Mutating a minibinder against an acyltransferase family protein

The target was an acyltransferase family protein from Pseudomonadota.

Target sequence: MIRKNPSGDLPLIAESAYVDKTAIICGKVVIGEFSSIAHRSIVHGPCTVGNRVFIGFNSVLFNCVVGDGCVVRHNSVVDGRDLPEAFYVPSTTRIGPNTDLSQYPPVSVSASEFSEDVARTNVDLVRGYKALQNEF

Starting binder sequence: SLREQIISNGMMGVPENMSQKLRDQMRAVAEDTATNMEAALAADDDAALEQAGRDQIRFYNEILEKYKAEQQ

Computed backbone of the complex, before any changes:
């Protein structure tokens, strides 16, 4: 869903960008070329999302600039903090105005962390589907 | 679908300069993982689910080591 804010600002989204139908993009937002906004994510302006950025499932961006090539993994929040180019945010990470970004290694340094994050996210997805089956 | 989500998750953030050969290997692992995890869900087999996760880690690490070697 793509929405205006109360001030009438409407998101500007590059034609090549992917925005899942379950994502909410609201207000003064720019999303660059070839970027992806995955399932159930929220981008609430003011936000600038650069080119080739990946925003994972159920993630929230507020009041931030996300540099080109950044990866924000699932269930993460970026609030009031700009991310430099090619920055990697692990799953379930909260980044706020005072977060020390140096505690997060770049993707090229930790292949093991990437692989483990992928596998944990998949296991959690399957467990979520199992829970939904039990509700129906 | 669950399969599409597992594959998408596995390919999200793969380095842009990775060769097509290695990218195809990553995708094949993601597809195999999706098949195995769907089977584990259908069988209500949590041990099989966890094993599929550990297998993906092992195969992904092997491919990423090849990627690092290509950067030399």
């Amino acid at each position: 869903m793509i929405r205006k804010n109360p001030s009438g600002d409407l998101p500007l989204i590059a034609e090549s960008a992917y925005v899942d139908k379950t994502a909410i993009i609201c207000g003064k937002v720019v999303i660059g070329e070839f970027s992806s906004i995955a399932h159930r994510s929220i981008v609430h302006g003011p936000c600038t999302v650069g080119n080739r950025v990946f925003i994972g499932f159920n993630s929230v961006l507020f009041n931030c600039v996300v540099g080109d090539g950044c990866v924000v993994r699932h269930n993460s929040v970026v609030d009031g903090r700009d991310l430099p180019e090619a920055f990697y945010v692990p799953s379930t990470t909260r980044i706020g105005p005072n977060t020390d970004l140096s505690q997060y290694p770049p993707v090229s340094v930790s292949a093991s962390e990437f692989s483990e994050d992928v596998a944990r996210t998949n296991v959690d997805l399957v467990r979520g589907y199992k829970a939904l089956q039990n509700e129906f | 679908s669950l399969r599409e989500q597992i594959i998408s998750n596995g390919m999200m953030g793969v380095p842009e300069n990775m060769s097509q050969k290695l990218r195809d290997q990553m995708r094949a692992v993601a597809e195999d993982t999706a098949t195995n995890m769907e089977a584990a869900l259908a069988a209500d087999d949590d041990a099989a689910l966890e094993q599929a996760g550990r297998d993906q880690i092992r195969f992904y690490n092997e491919i990423l080591e090849k990627y690092k070697a290509e950067q030399q």

All structures and binding outcomes here were computational predictions, and none was measured.

1. The first trial mutated the starting binder from S to M at position 8, I to R at 57 and N to D at 61. It scored above the start and became the baseline, the best design so far and the parent of the next trial. In helix 1, M8 reached target Y18 and F57, where serine had lacked a steady partner. In helix 3, R57 added a salt bridge to target E116, while D61 preserved a hydrogen bond to target S115. Both hydrophobic packing and charge pairing may have helped.

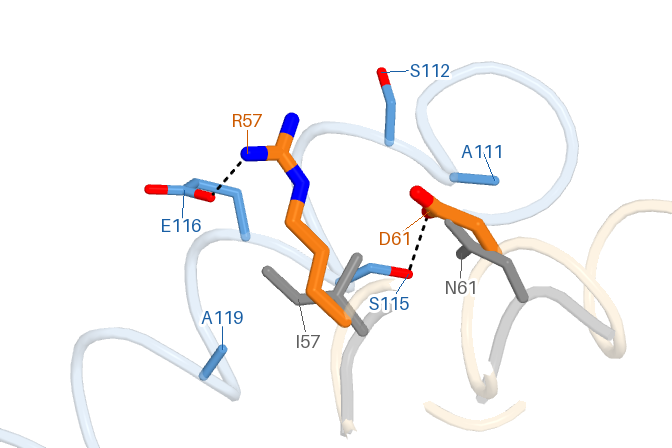
I to R at 57 and N to D at 61 near target S115 and E116, with old side chains gray, new ones orange and target residues blue. Here and below, any dashes link polar atoms that lie close in one sampled model; the text follows the consensus of the predictions, so the two can differ.

2. With M to I at position 12, G to Y at 13 and M to F at 26, the design scored far below the baseline. It could not be placed reliably on the target. The binder's loop residue M12 had lain against target F54, I55, G56 and H74, a fit that branching or a bulky neighbour might have disturbed.

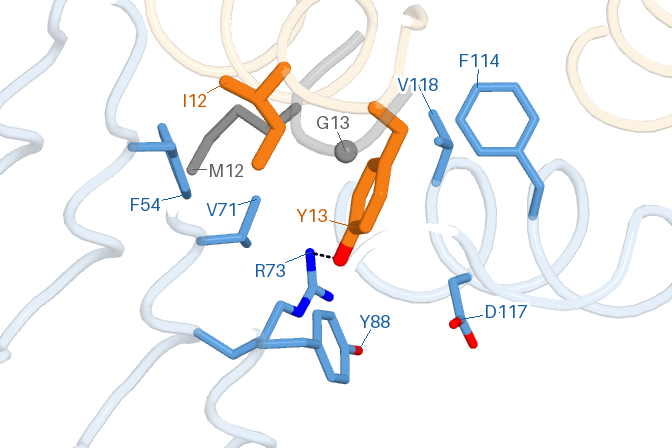
M to I at 12 and G to Y at 13, with target F54, R73 and F114.

3. Mutating L to F at position 64 and K to N at 68 improved the modelled interface, and both were carried forward. F64 retained leucine's contact with target A111 and extended to F114, suggesting favorable aromatic packing. N68 hydrogen-bonded to the backbone of target S108, a residue that lysine had only grazed.

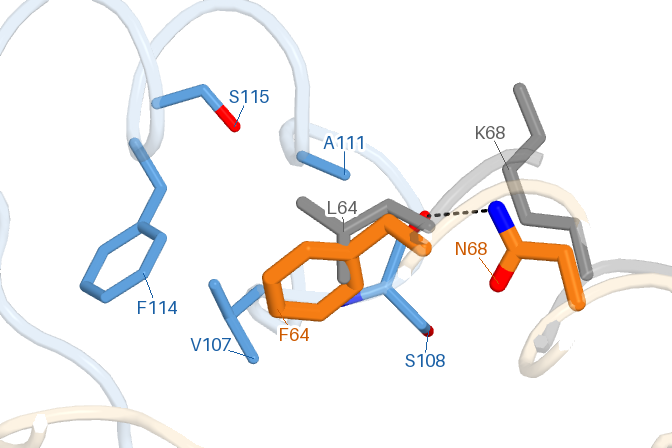
L to F at 64 and K to N at 68, with target S108, A111 and F114.

4. The combination of M to F at position 8, G to L at 10 and Y to M at 60 scored far below the baseline. No dependable complex emerged. Binder G10 had sat near target F114 and V118, against which binder Y60 rested, so leucine may have crowded this patch just as the tyrosine ring was removed.

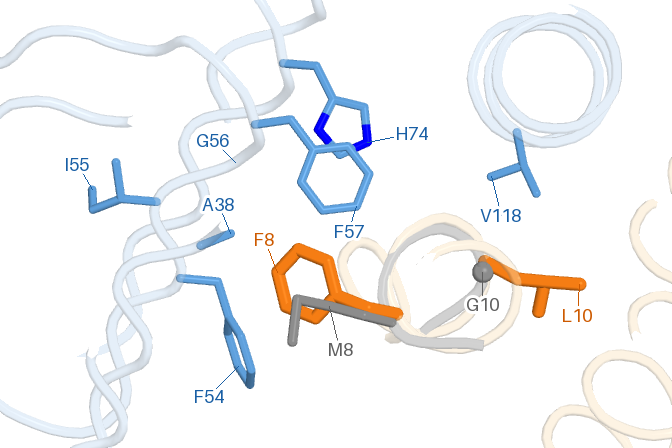
M to F at 8 and G to L at 10, laid onto the earlier design's pose beside target F57, H74 and V118.

5. The modelled interface deteriorated sharply with L to Y at position 2 and F to D at 64. Y2 kept target V126 and Y129 but lost L125. D64 kept target A111 but lost F114, and the binder's N68 hydrogen bond disappeared. A short, charged side chain probably suited that nonpolar patch poorly.

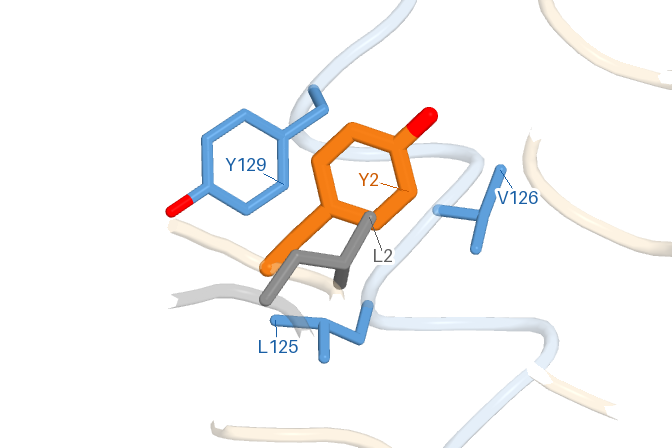
L to Y at 2, with target L125, V126 and Y129.

6. A variant carrying V to E at position 14 and N to A at 68 scored far below the baseline. E14 gave up valine's faint contact with target F114, and alanine had no amide to offer the backbone of target S108. Binder P15 also left target V107, suggesting that the loop had shifted.

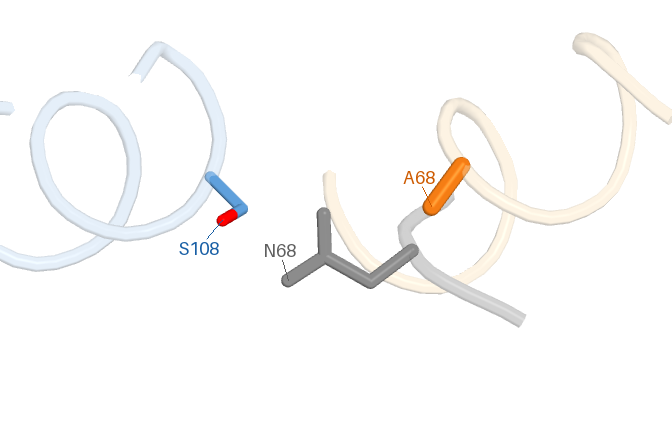
N to A at 68, with target S108.

7. After L to V at position 41 and R to G at 57, the modelled interface deteriorated. L41 had rested against target V126 and K130, whereas the shorter valine only brushed V126. Glycine lost arginine's packing against target S115 and E116 and may also have destabilized helix 3.

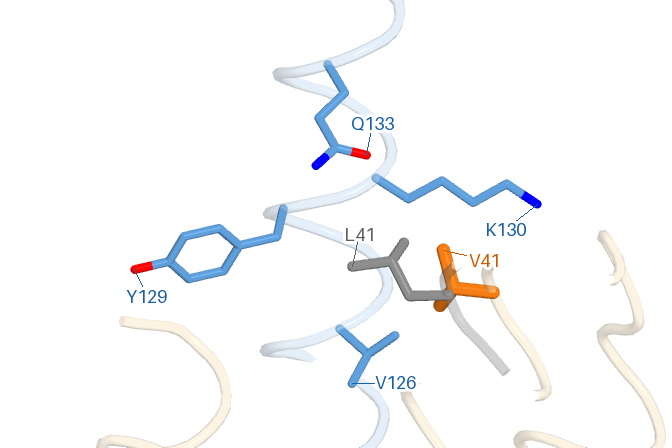
L to V at 41, with target V126 and K130.

8. This trial combined Q to M at position 5, G to Y at 13 and N to K at 68, and scored below the baseline. M5 preserved glutamine's packing but lost its hydrogen bond to target Y129. Hydrogen bonds from binder positions 68 and 12 to target S108 and R73 also vanished. These losses apparently outweighed the new packing of Y13 against target A111 and F114.

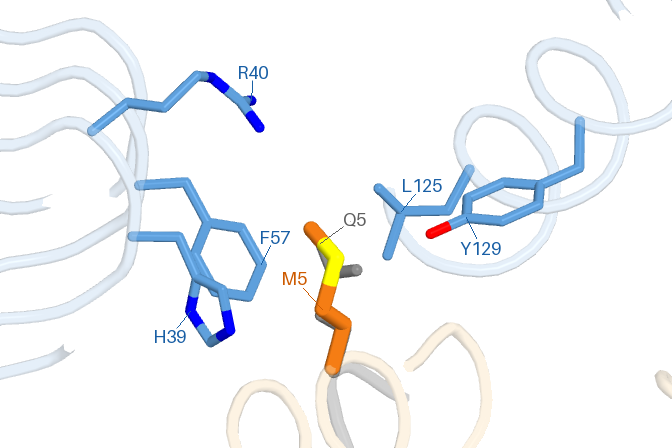
Q to M at 5, with target H39, F57, L125 and Y129.

9. Mutations of N to Q at position 9, R to G at 57 and F to M at 64 left the design scoring far below the baseline. Its placement became uncertain. Binder N9 had hydrogen-bonded to target R73, H74, N122 and the backbone of V118. Lengthening it could have disrupted that network, although the other mutations may have contributed.

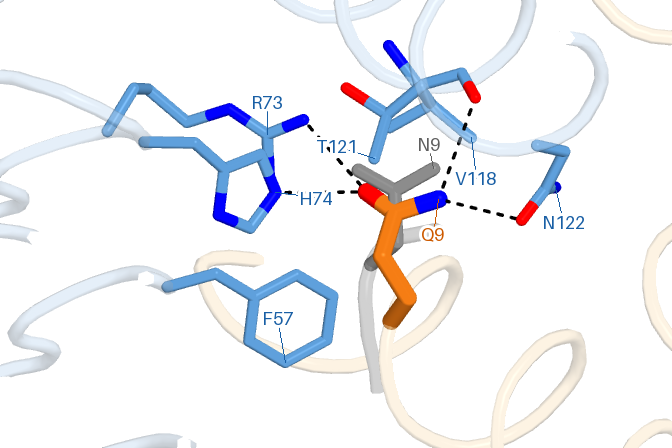
N to Q at 9, with target R73, H74, V118 and N122.

10. The modelled interface deteriorated with E to D at position 16 and Y to L at 67. E16 had formed a salt bridge with target R52, but aspartate, despite its equal charge, seemed too short to do so. L67 lost a marginal contact with target S108, and binder N68 lost its hydrogen bond there.

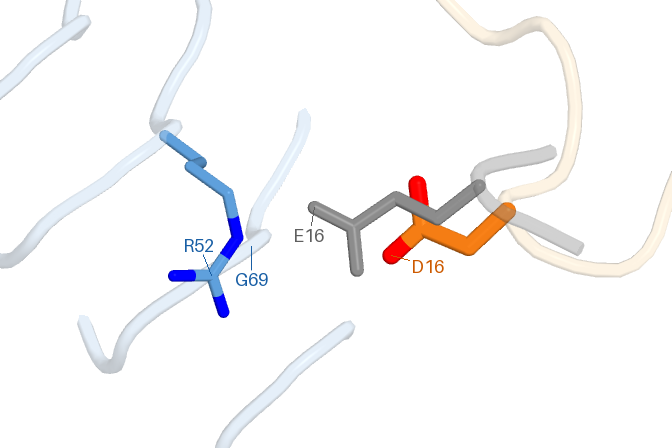
E to D at 16, with target R52 and G69.

11. Together, M to Y at position 8, E to Q at 16 and D to S at 61 scored far below the baseline. Y8 did not reproduce methionine's packing against target Y18, A38, H39 and F57, perhaps because its ring was less adaptable. Neutral Q16 lost the salt bridge to target R52, and S61 lost the hydrogen bond to target S115.

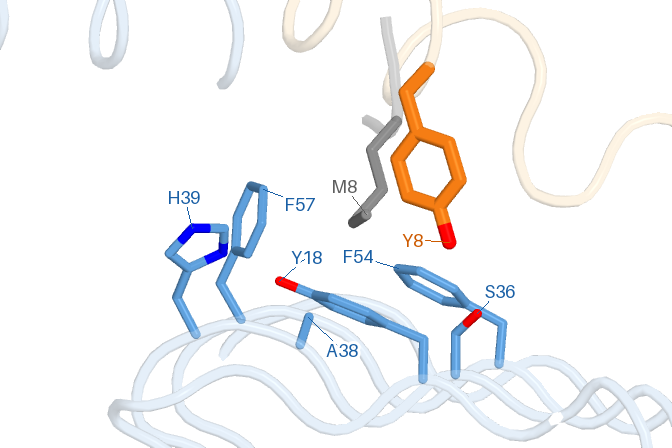
M to Y at 8, with target Y18, A38, H39 and F57.

12. When E to D at position 16 was paired with Y to F at 60, the modelled interface deteriorated greatly. D16 again failed to bridge to target R52, while F60 lay against target F114 and V118 as tyrosine had. The contacts did not explain why the decline exceeded that of trial 10.

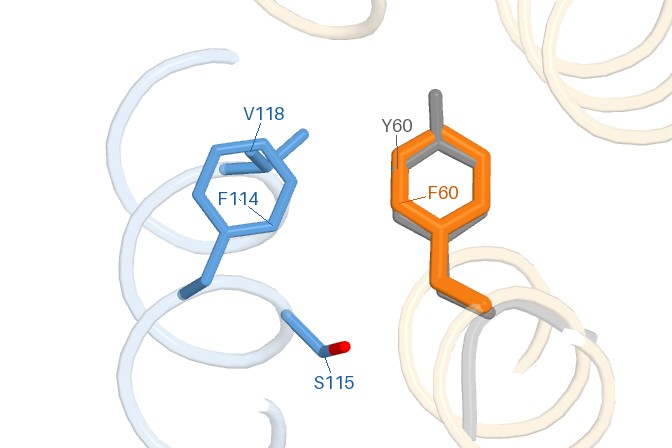
Y to F at 60, with target F114, S115 and V118.

13. With E to A at position 38 and D to S at 45, the design scored far above the baseline and replaced it. Neither position had a steady target partner before or after. Elsewhere, binder R57 regained its salt bridge to target E116, F64 reached target V107 and Y67 settled against target S108, while M8 lost target F57. The benefit was presumably indirect, perhaps from reduced negative charge or from alanine stabilizing helix 2.

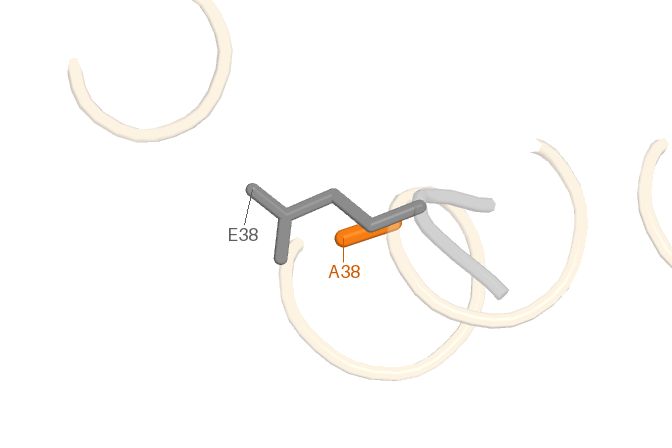
E to A at 38, with no target residue near enough to draw.

14. A variant with D to E at position 44 and D to Q at 61 scored far below the new baseline. E44 lost the salt bridge to target K130, and Q61 lost the hydrogen bond to target S115. The longer side chains may have carried their polar groups out of alignment.

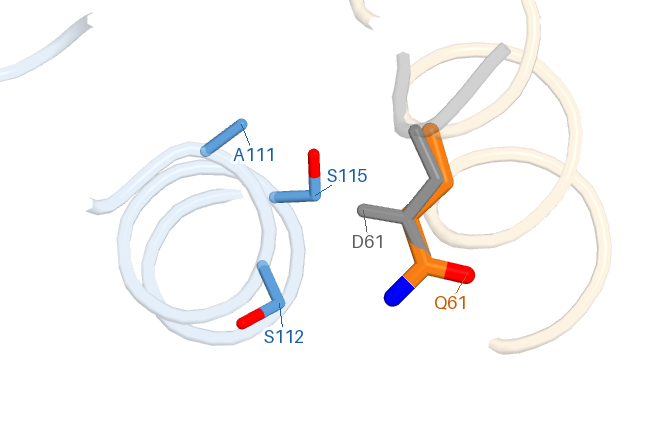
D to Q at 61, with target S112 and S115.

15. Following R to E at position 57 and N to G at 68, the modelled interface deteriorated. E57 still lay against target S115 and E116, but likely repulsion from E116 replaced the salt bridge. G68 lost the hydrogen bond to the backbone of target S108.

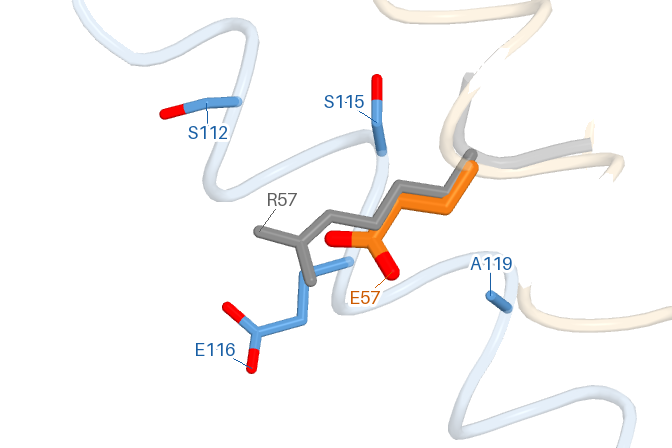
R to E at 57, with target S115 and E116.

16. The trial of Q to W at position 5, I to Y at 6 and M to I at 37 scored far below the baseline. The prediction gave no trustworthy arrangement of the chains. Q5 had fitted against target H39, F57 and L125, while I6 and M37 both met target N122. The aromatic replacements may have been too large for this face of helix 1.

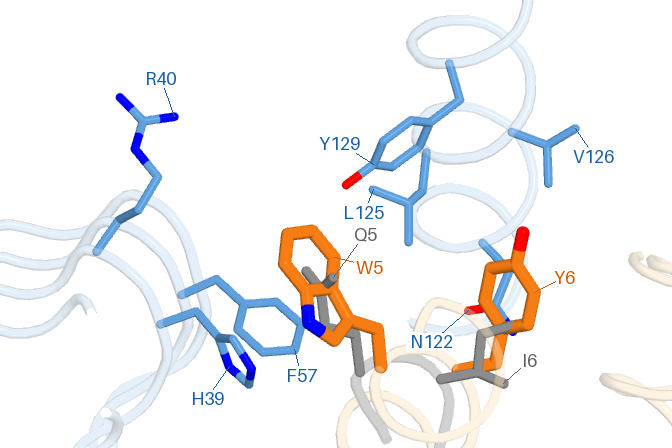
Q to W at 5 and I to Y at 6, with target H39, F57, N122 and L125.

17. Mutating M to A at position 8 and L to A at 49 made the modelled interface deteriorate severely. A8 no longer reached target Y18 or A38, and A49 kept target V126 but lost V123. Binder D46 also switched its salt bridge from target R127 to K130. Reduced hydrophobic burial was a plausible cause.

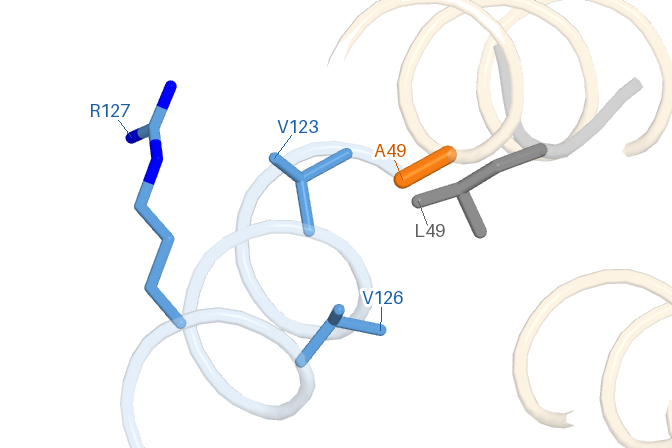
L to A at 49, with target V123, V126 and R127.

18. The design scored far below the baseline with I to V at position 6, L to R at 41 and D to N at 61. All three kept their partners, though binder F64 lost target V107, so the contacts explained little. Placing arginine beside the positively charged target K130 may have been costly.

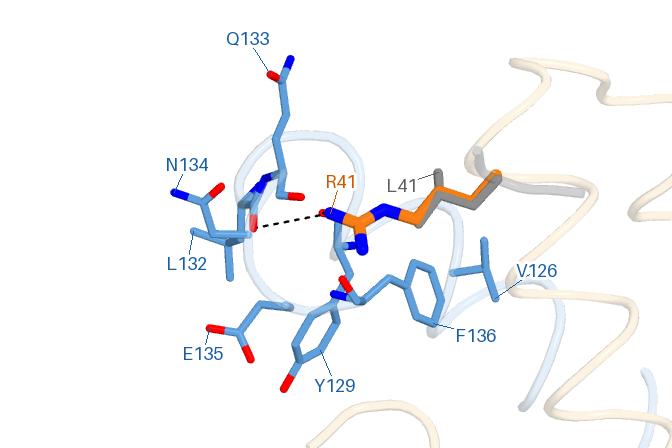
L to R at 41, with target V126, Y129 and Q133.

19. With L to A at position 2 and E to A at 50, the modelled interface deteriorated steeply. A2 lost target L125 and V126 and a backbone hydrogen bond to target Y129, while A50 lost the salt bridge to target R127. New contacts with target F136 evidently did not compensate.

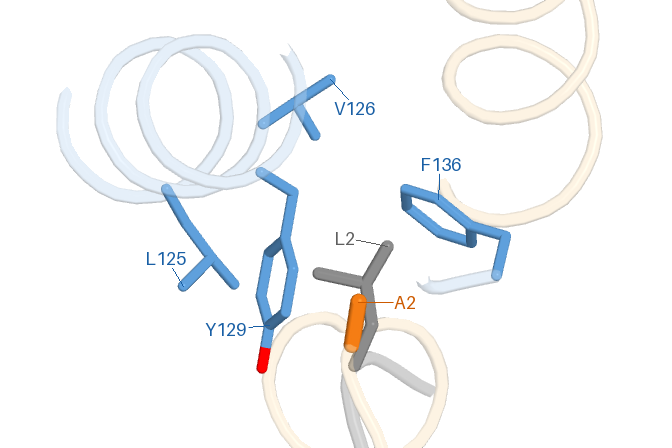
L to A at 2, with target L125, V126, Y129 and F136.

The best design came from trial 13, retained the mutations of trials 1 and 3, and scored far above the start.

Final binder sequence: SLREQIIMNGMMGVPENMSQKLRDQMRAVAEDTATNMAAALAADSDAALEQAGRDQRRFYDEIFEKYNAEQQ

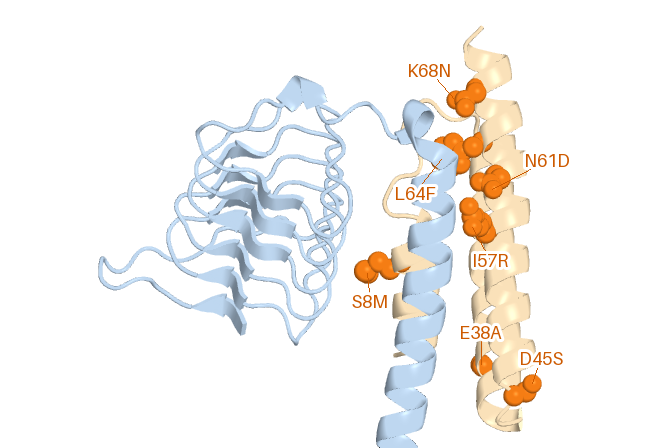
The final complex, with the target pale blue, the binder pale orange and side chains differing from the start as orange spheres.

The predictions favored nonpolar coverage of the target's helical surface: binder L2, M37, L41 and L49 around target V126, and aromatic Y60 and F64 against target F114. They also favored flexible methionines at binder positions 8 and 12, beside target Y18 and F54 respectively.

The preferred polar groups combined suitable chemistry with suitable length. The binder amides Q5, N9 and N68 hydrogen-bonded to target Y129, the site around H74 and N122, and S108 respectively, while binder D61 engaged target S115. Binder E16, D44, D46 and E50 supplied acids for target R52, K130 and R127, and binder R57 complemented target E116. Away from the interface, binder A38 and S45 were favored as a pair.

Since mutations were always tested in groups, individual preferences remained inferences. On that basis, the predictions argued against trimming the binder's leucines, adding aromatic bulk at positions 2, 5, 6, 8 or 13, altering side-chain length at 9, 16, 44 or 61, and placing a charge against a nonpolar patch or a like charge.